The target is a JAB domain-containing protein from an unclassified tailed phage (Caudoviricetes), possibly one domain of a larger protein. Its site spans an exposed strand, nearby loops and helices, with both acidic and hydrophobic side chains.

Target sequence: MRLVEVAPDLPQHTLDLLELMAICDAPFESCGVVLKDGSVCRYENVCDEPEHGFDATLEHDLEAVDIIWHSHPNGLQWPSRQDMPTIEEVTGYGHEIRWGIITPGGHINVYVMK

Starting antibody Fv: VH: QVQLVQSGAEVKKPGSSVKVSCKASGGTLKYTLVSWVRQAPGQGLEWMGWIYVTKGKTNYAQKFQGRVIITADESSNTAYMELNSLKSEDTAVYYCAKHHDDLKRISTGGRVHYLDIWGQGTMVTVSS VL: DIVLTQTPLSLPVSLGDQASISCRSSQSLLYGGGNNRLHWYLQKPGQSPKLLIYKASDRYSGVPDRFSGSGSGTDFTLKISRVEAEDLGVYFCSQYQFGRPYTFGAGTKLELK

Antibody residues are marked VH or VL and numbered sequentially along each chain; unmarked residues belong to the target. All structures and effects here are model predictions, plausible but untested. Each variant is compared with the parent sequence, the best design up to that point.

## VH position 57

What does VH K57Q do to a CDR-H2 lysine that rests against Y93? Predicted binding is essentially unchanged, and the parent sequence stays. Glutamine also lies against Y93, suggesting that this contact needs no positive charge.

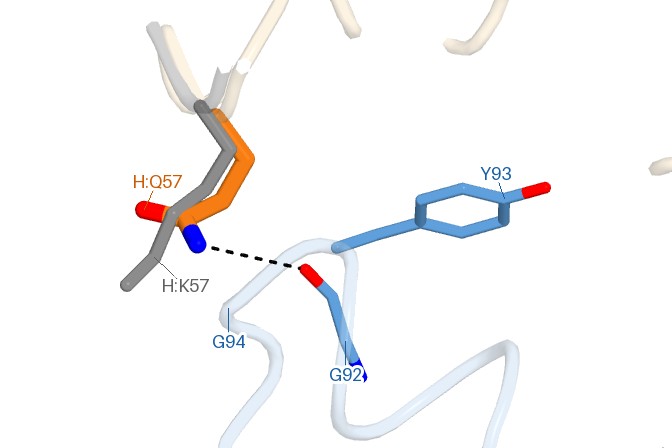
VH K57Q beside G92, Y93 and G94, with the old side chain gray, the new one orange and the target blue. Dashes in these pictures mark polar contacts in a single prediction; a bond that most other predictions lack is treated as absent in the text.

## VH positions 55, 104 and 108

What about VH K55P, K104F and T108S together? VH K55 forms a salt bridge with E63 and touches Y93, G94 and H95. In CDR-H3, VH K104 and T108 hydrogen-bond to the backbones of L58 and F54, respectively.

The combination is computed to be unfavorable and is dropped. Both CDR-H3 positions keep those bonds, and the serine adds one to D83. Proline, however, gives up the salt bridge and most of the packing, a plausible cause.

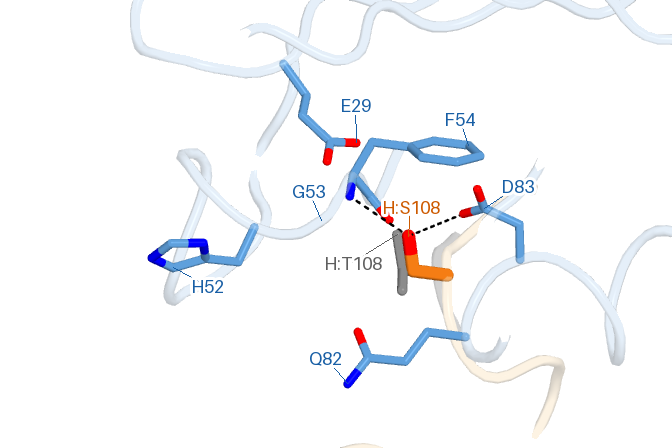
VH T108S near G53, F54, Q82 and D83.

## VH position 105

How does VH R105W fare, when the arginine pairs with D55, touches A56 and hydrogen-bonds to T57? It is predicted to improve binding and becomes the parent sequence. Tryptophan settles on a different patch, made of L58, L62, V90 and Y93, while VH K104 takes over the D55 salt bridge. The likely benefit is burying hydrophobic surface while still pairing the charge.

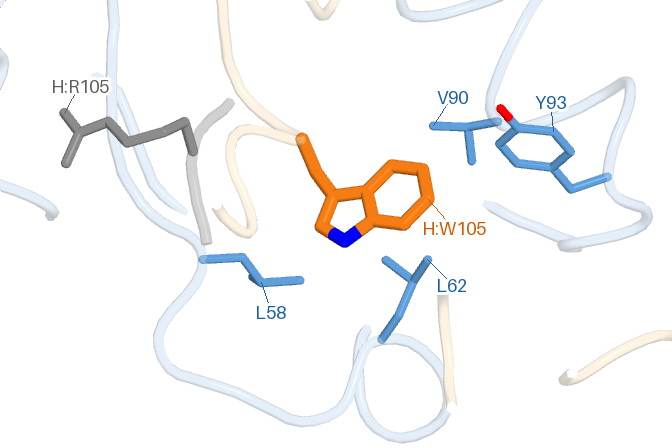
VH R105W among L58, L62, V90 and Y93, with the old binder laid onto the new pose.

## VH position 104

What happens when VH K104Y replaces the lysine now paired with D55? It is predicted to impair binding, so the lysine stays. Tyrosine packs and backbone-bonds with L58, which VH W105 no longer touches. Losing the salt bridge and disturbing the tryptophan probably both matter.

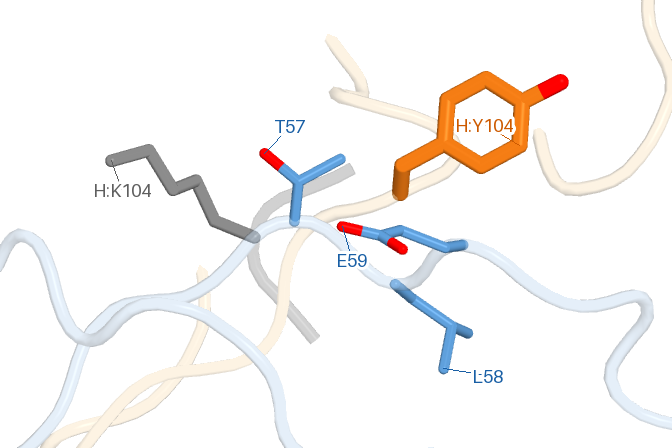
VH K104Y near T57, L58 and E59, with the old binder laid onto the new pose.

## VH positions 102 and 104, VL position 32

How do VH D102L, VH K104S and VL G32T combine? VH D102 grazes T57, VH K104 pairs with D55, and VL G32 brushes Q82.

This variant is computed to be unfavorable and is set aside. The threonine meets Q82, but the leucine only skims E89 and Y93, and the serine bonds to L58 through its backbone alone. VH W105 leaves L58, L62 and V90, hinting that its placement depends on the neighboring lysine.

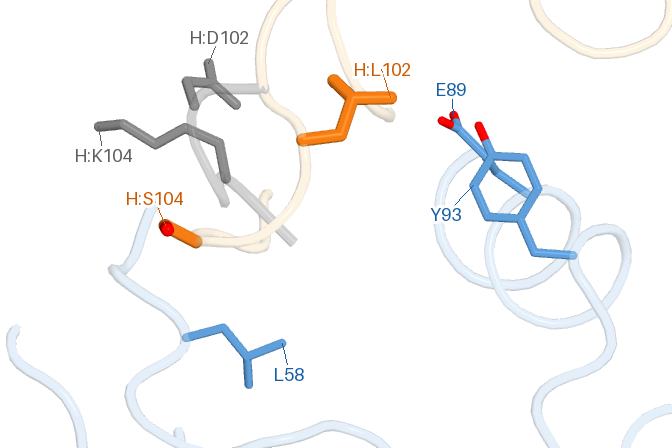
VH K104S and D102L near L58, E89 and Y93, with the old binder laid onto the new pose.

## VH positions 57, 105, 108 and 111

What follows from VH K57Q, W105R, T108S and R111Y? VH K57 touches Y93, VH W105 covers its hydrophobic patch, VH T108 bonds to F54, and VH R111 pairs with E89.

The set is predicted to improve binding, and all four replacements enter the parent sequence. The restored arginine regains D55, A56 and T57, releasing VH K104 from D55. Glutamine keeps Y93, serine keeps the F54 bonds, and tyrosine spreads over T86, E89 and V90. That broader helix contact may help, though no single replacement can be credited.

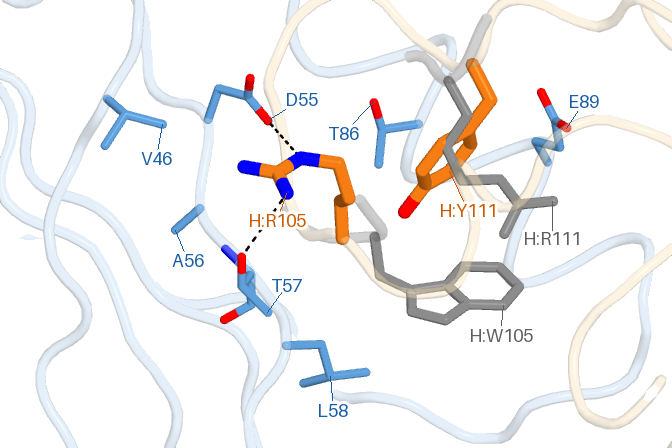
VH W105R and R111Y with D55, A56, T57, T86 and E89.

## VH positions 31, 107 and 111

What is the effect of VH Y31H, S107A and Y111V? VH Y31 in CDR-H1 contacts D61, L62, E63 and H95; VH S107 touches D55 and backbone-bonds to T86; VH Y111 covers the helix at E89.

The variant is computed to be strongly unfavorable and is discarded. Alanine preserves the serine's contacts, but histidine retains only a bond to D61 and valine scarcely reaches E89. Shrinking the tyrosines is the likely cost.

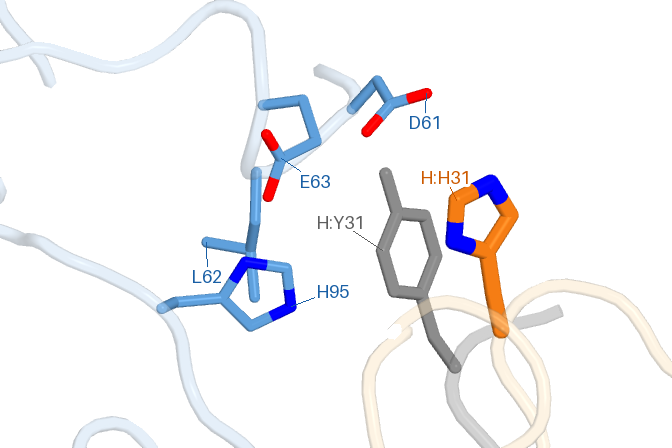
VH Y31H beside D61, L62, E63 and H95.

## VH positions 103 and 104, VL position 98

How does the interface take VH L103R, VH K104V and VL F98L? VH L103 touches Y93, VH K104 backbone-bonds to L58, and VL F98 in CDR-L3 lies across E89, G92 and Y93.

They are predicted to impair binding greatly, and none is kept. Arginine gains a salt bridge with E89 and valine keeps the backbone bond, but the new leucine loses G92 and Y93. The added charge pair may be poor compensation for aromatic packing.

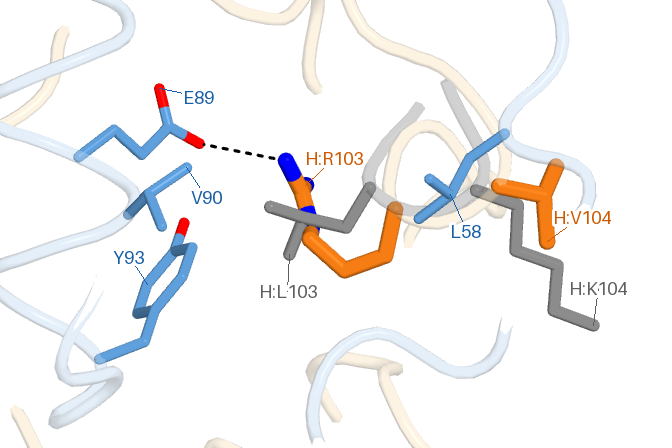
VH L103R and K104V near L58, E89, V90 and Y93.

## VH positions 100, 104 and 107

What do VH H100N, K104Y and S107Q bring? VH H100 has no stable target contact, VH K104 backbone-bonds to L58, and VH S107 meets D55 and T86.

The trio is computed to be favorable and becomes the parent sequence. Contacts at these positions are unchanged, and small shifts elsewhere, such as VH I106 reaching C31, do not clearly explain the gain. Unlike its earlier appearance, VH K104Y costs no salt bridge, because VH R105 now holds D55.

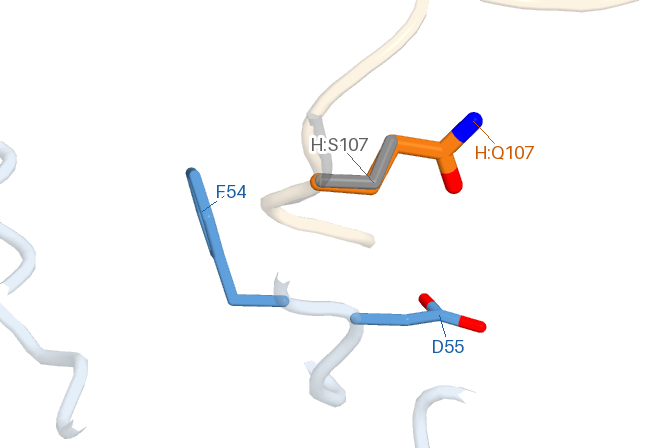
VH S107Q beside F54 and D55.

## VH positions 31, 55 and 105, VL position 32

What results from VH Y31H, K55L and R105W with VL G32H? VH Y31 spans D61 to E63 and H95, VH K55 pairs with E63, VH R105 pairs with D55, and VL G32 brushes Q82.

Together they are predicted to impair binding severely, and the parent sequence stands. VH H31 holds D61 and E63 but loses L62 and H95, while VL H32 meets Q82. Both salt bridges disappear, probably at a cost. Tryptophan now lies along D55, A56 and T57, missing its earlier patch, with no adjacent lysine to take over D55.

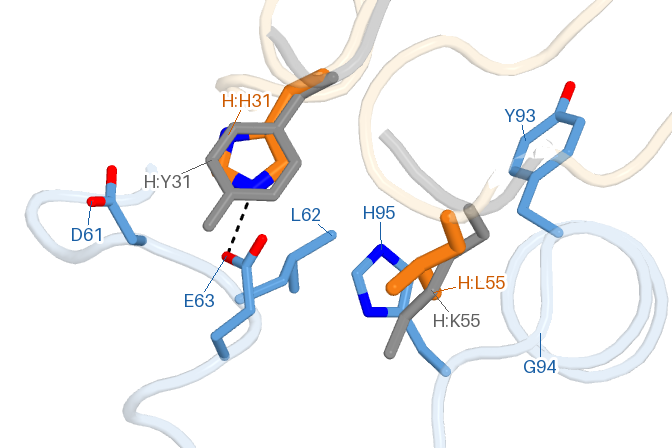
VH Y31H and K55L near D61, E63, G94 and H95.

## VH positions 31, 55, 104 and 107

What about VH Y31N, K55N, Y104L and Q107S? The first two residues engage the region around E63 and H95, while VH Y104 bonds to L58 and VH Q107 meets D55 and T86.

This set is computed to be highly unfavorable and is dropped. The CDR-H3 replacements keep their contacts. VH N31 hardly reaches D61, however, and VH N55 bonds only to the Y93 backbone, so both asparagines seem too short.

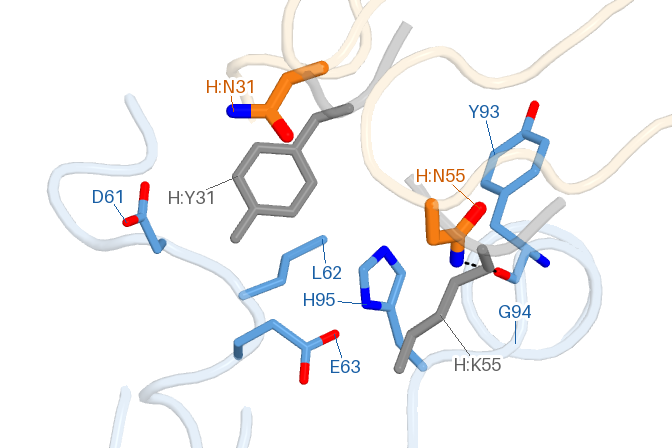
VH Y31N and K55N near D61, E63, Y93 and H95.

## VL position 98

What does VL F98Y change for the ring lying on E89, G92 and Y93? The computed effect is about neutral, and phenylalanine stays. Tyrosine keeps E89 and Y93 but loses G92, and its hydroxyl finds no target partner. Either ring appears adequate.

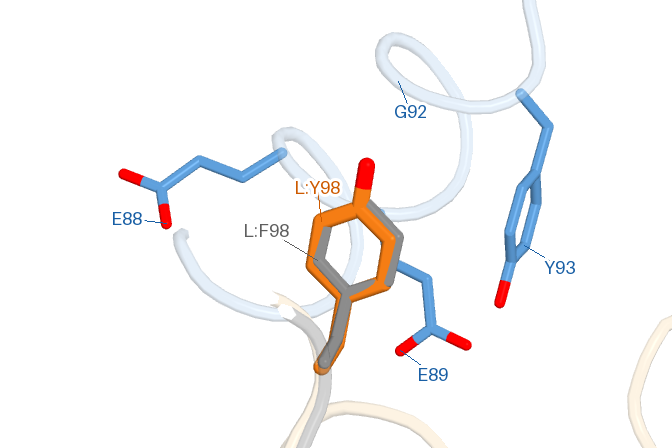
VL F98Y beside E88, E89, G92 and Y93.

## VH positions 52, 55 and 105, VL position 98

How do VH Y52I, K55Y and R105W fare with VL F98V? VH Y52 packs against Y93 and hydrogen-bonds to H95, VH K55 and R105 supply salt bridges, and VL F98 also covers Y93.

The variant is predicted to impair binding sharply and is discarded. The model cannot place it reliably, so its contacts are unknown. Removing these rings and charges at once may leave too little anchorage.

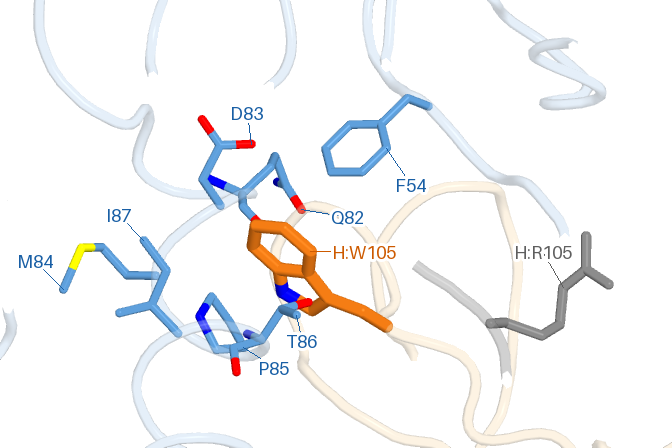
VH R105W near F54, Q82, D83 and T86, with the variant laid onto the earlier design's pose.

## VH position 105 with isoleucine

What does VH R105I do in place of the arginine spanning D55, A56 and T57? It is computed to be unfavorable, so arginine remains. Isoleucine only grazes the stretch from D55 to L58. It apparently offers neither arginine's polar bonds nor the reach tryptophan once had.

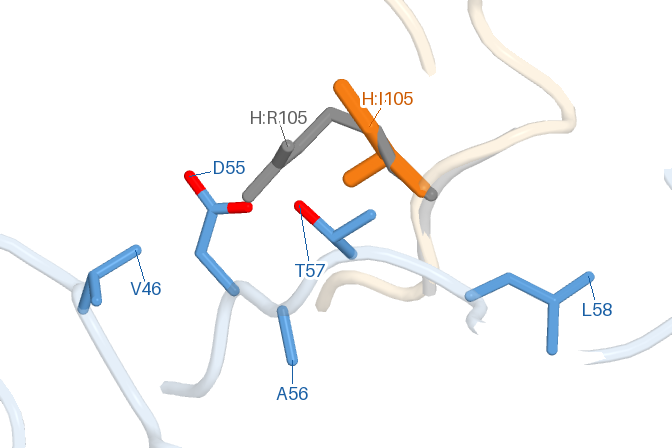
VH R105I beside D55, A56, T57 and L58.

## VH positions 57 and 106, VL position 98

What comes of VH Q57M, VH I106L and VL F98Y? VH Q57 and VL F98 both touch Y93, while VH I106 fills a pocket lined by C31, G32, Y43, F54, A56, L58 and I68.

The combination is predicted to impair binding and is not kept. Methionine and tyrosine still touch Y93, but leucine loses packing with C31 and A56, and VH S108 loses a bond to F54. Since VL F98Y was neutral alone, a poorer pocket fit is plausible, though the methionine could contribute.

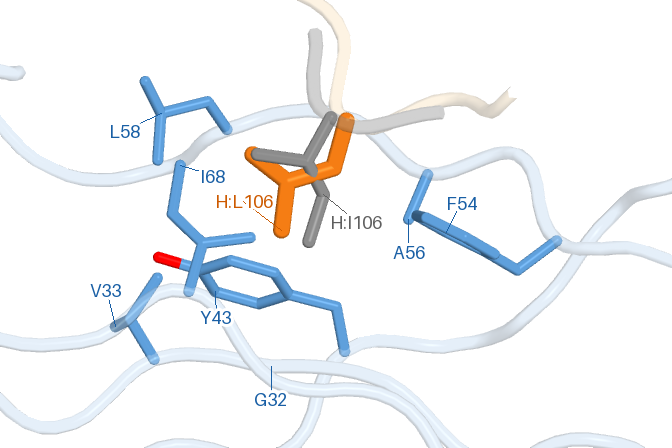
VH I106L among G32, Y43, F54, A56, L58 and I68.

## VH positions 105, 107, 108 and 113

What happens with VH R105K, Q107S, S108P and H113L? VH R105 binds D55 and T57, VH Q107 meets D55 and T86, VH S108 bonds to the F54 backbone, and VH H113 hydrogen-bonds to E89 and Y93.

The set is computed to be very unfavorable, leaving the parent sequence in place. Lysine keeps only the salt bridge, and serine preserves the glutamine's contacts. Proline, lacking a backbone NH, loses the F54 bonds, and leucine cannot replace histidine's. These missing hydrogen bonds probably explain much of the decline.

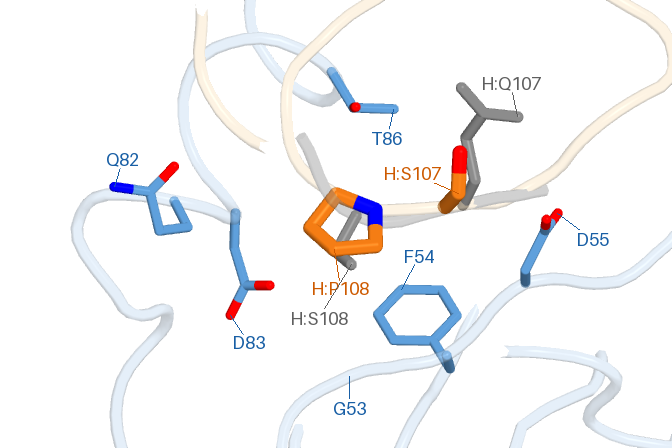
VH S108P and Q107S near F54, D55, Q82 and T86.

## What the predictions favor

The best design carries VH K57Q, H100N, K104Y, S107Q, T108S and R111Y. It has a confidently modelled interface and is predicted to bind far better than the start.

Final sequence: VH: QVQLVQSGAEVKKPGSSVKVSCKASGGTLKYTLVSWVRQAPGQGLEWMGWIYVTKGQTNYAQKFQGRVIITADESSNTAYMELNSLKSEDTAVYYCAKHNDDLYRIQSGGYVHYLDIWGQGTMVTVSS VL: DIVLTQTPLSLPVSLGDQASISCRSSQSLLYGGGNNRLHWYLQKPGQSPKLLIYKASDRYSGVPDRFSGSGSGTDFTLKISRVEAEDLGVYFCSQYQFGRPYTFGAGTKLELK

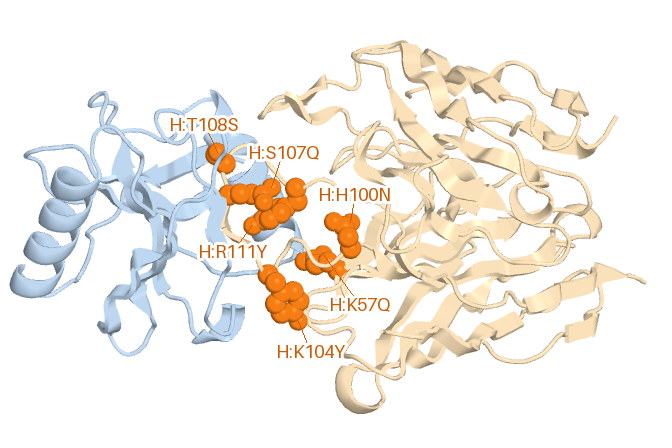
The final complex, with the target pale blue, the binder pale orange and side chains that differ from the start as orange spheres.

The predictions favor a CDR-H3 that pairs its backbone with F54, A56 and L58 and sets VH I106 into the hydrophobic pocket. D55 wants a positive partner, here VH R105; tryptophan at that position helped only with lysine beside it. The helix carrying E89 and Y93 suits an aromatic VH 111, a hydrogen-bonding VH H113, and phenylalanine or tyrosine at VL 98. Around D61, E63 and H95, the preferred partners are VH Y31, Y52 and K55.

Much of this evidence comes from combined replacements. It argues against shrinking the interface aromatics, leaving D55 or E63 without a positive partner, reshaping VH I106, and putting proline where the backbone donates a hydrogen bond.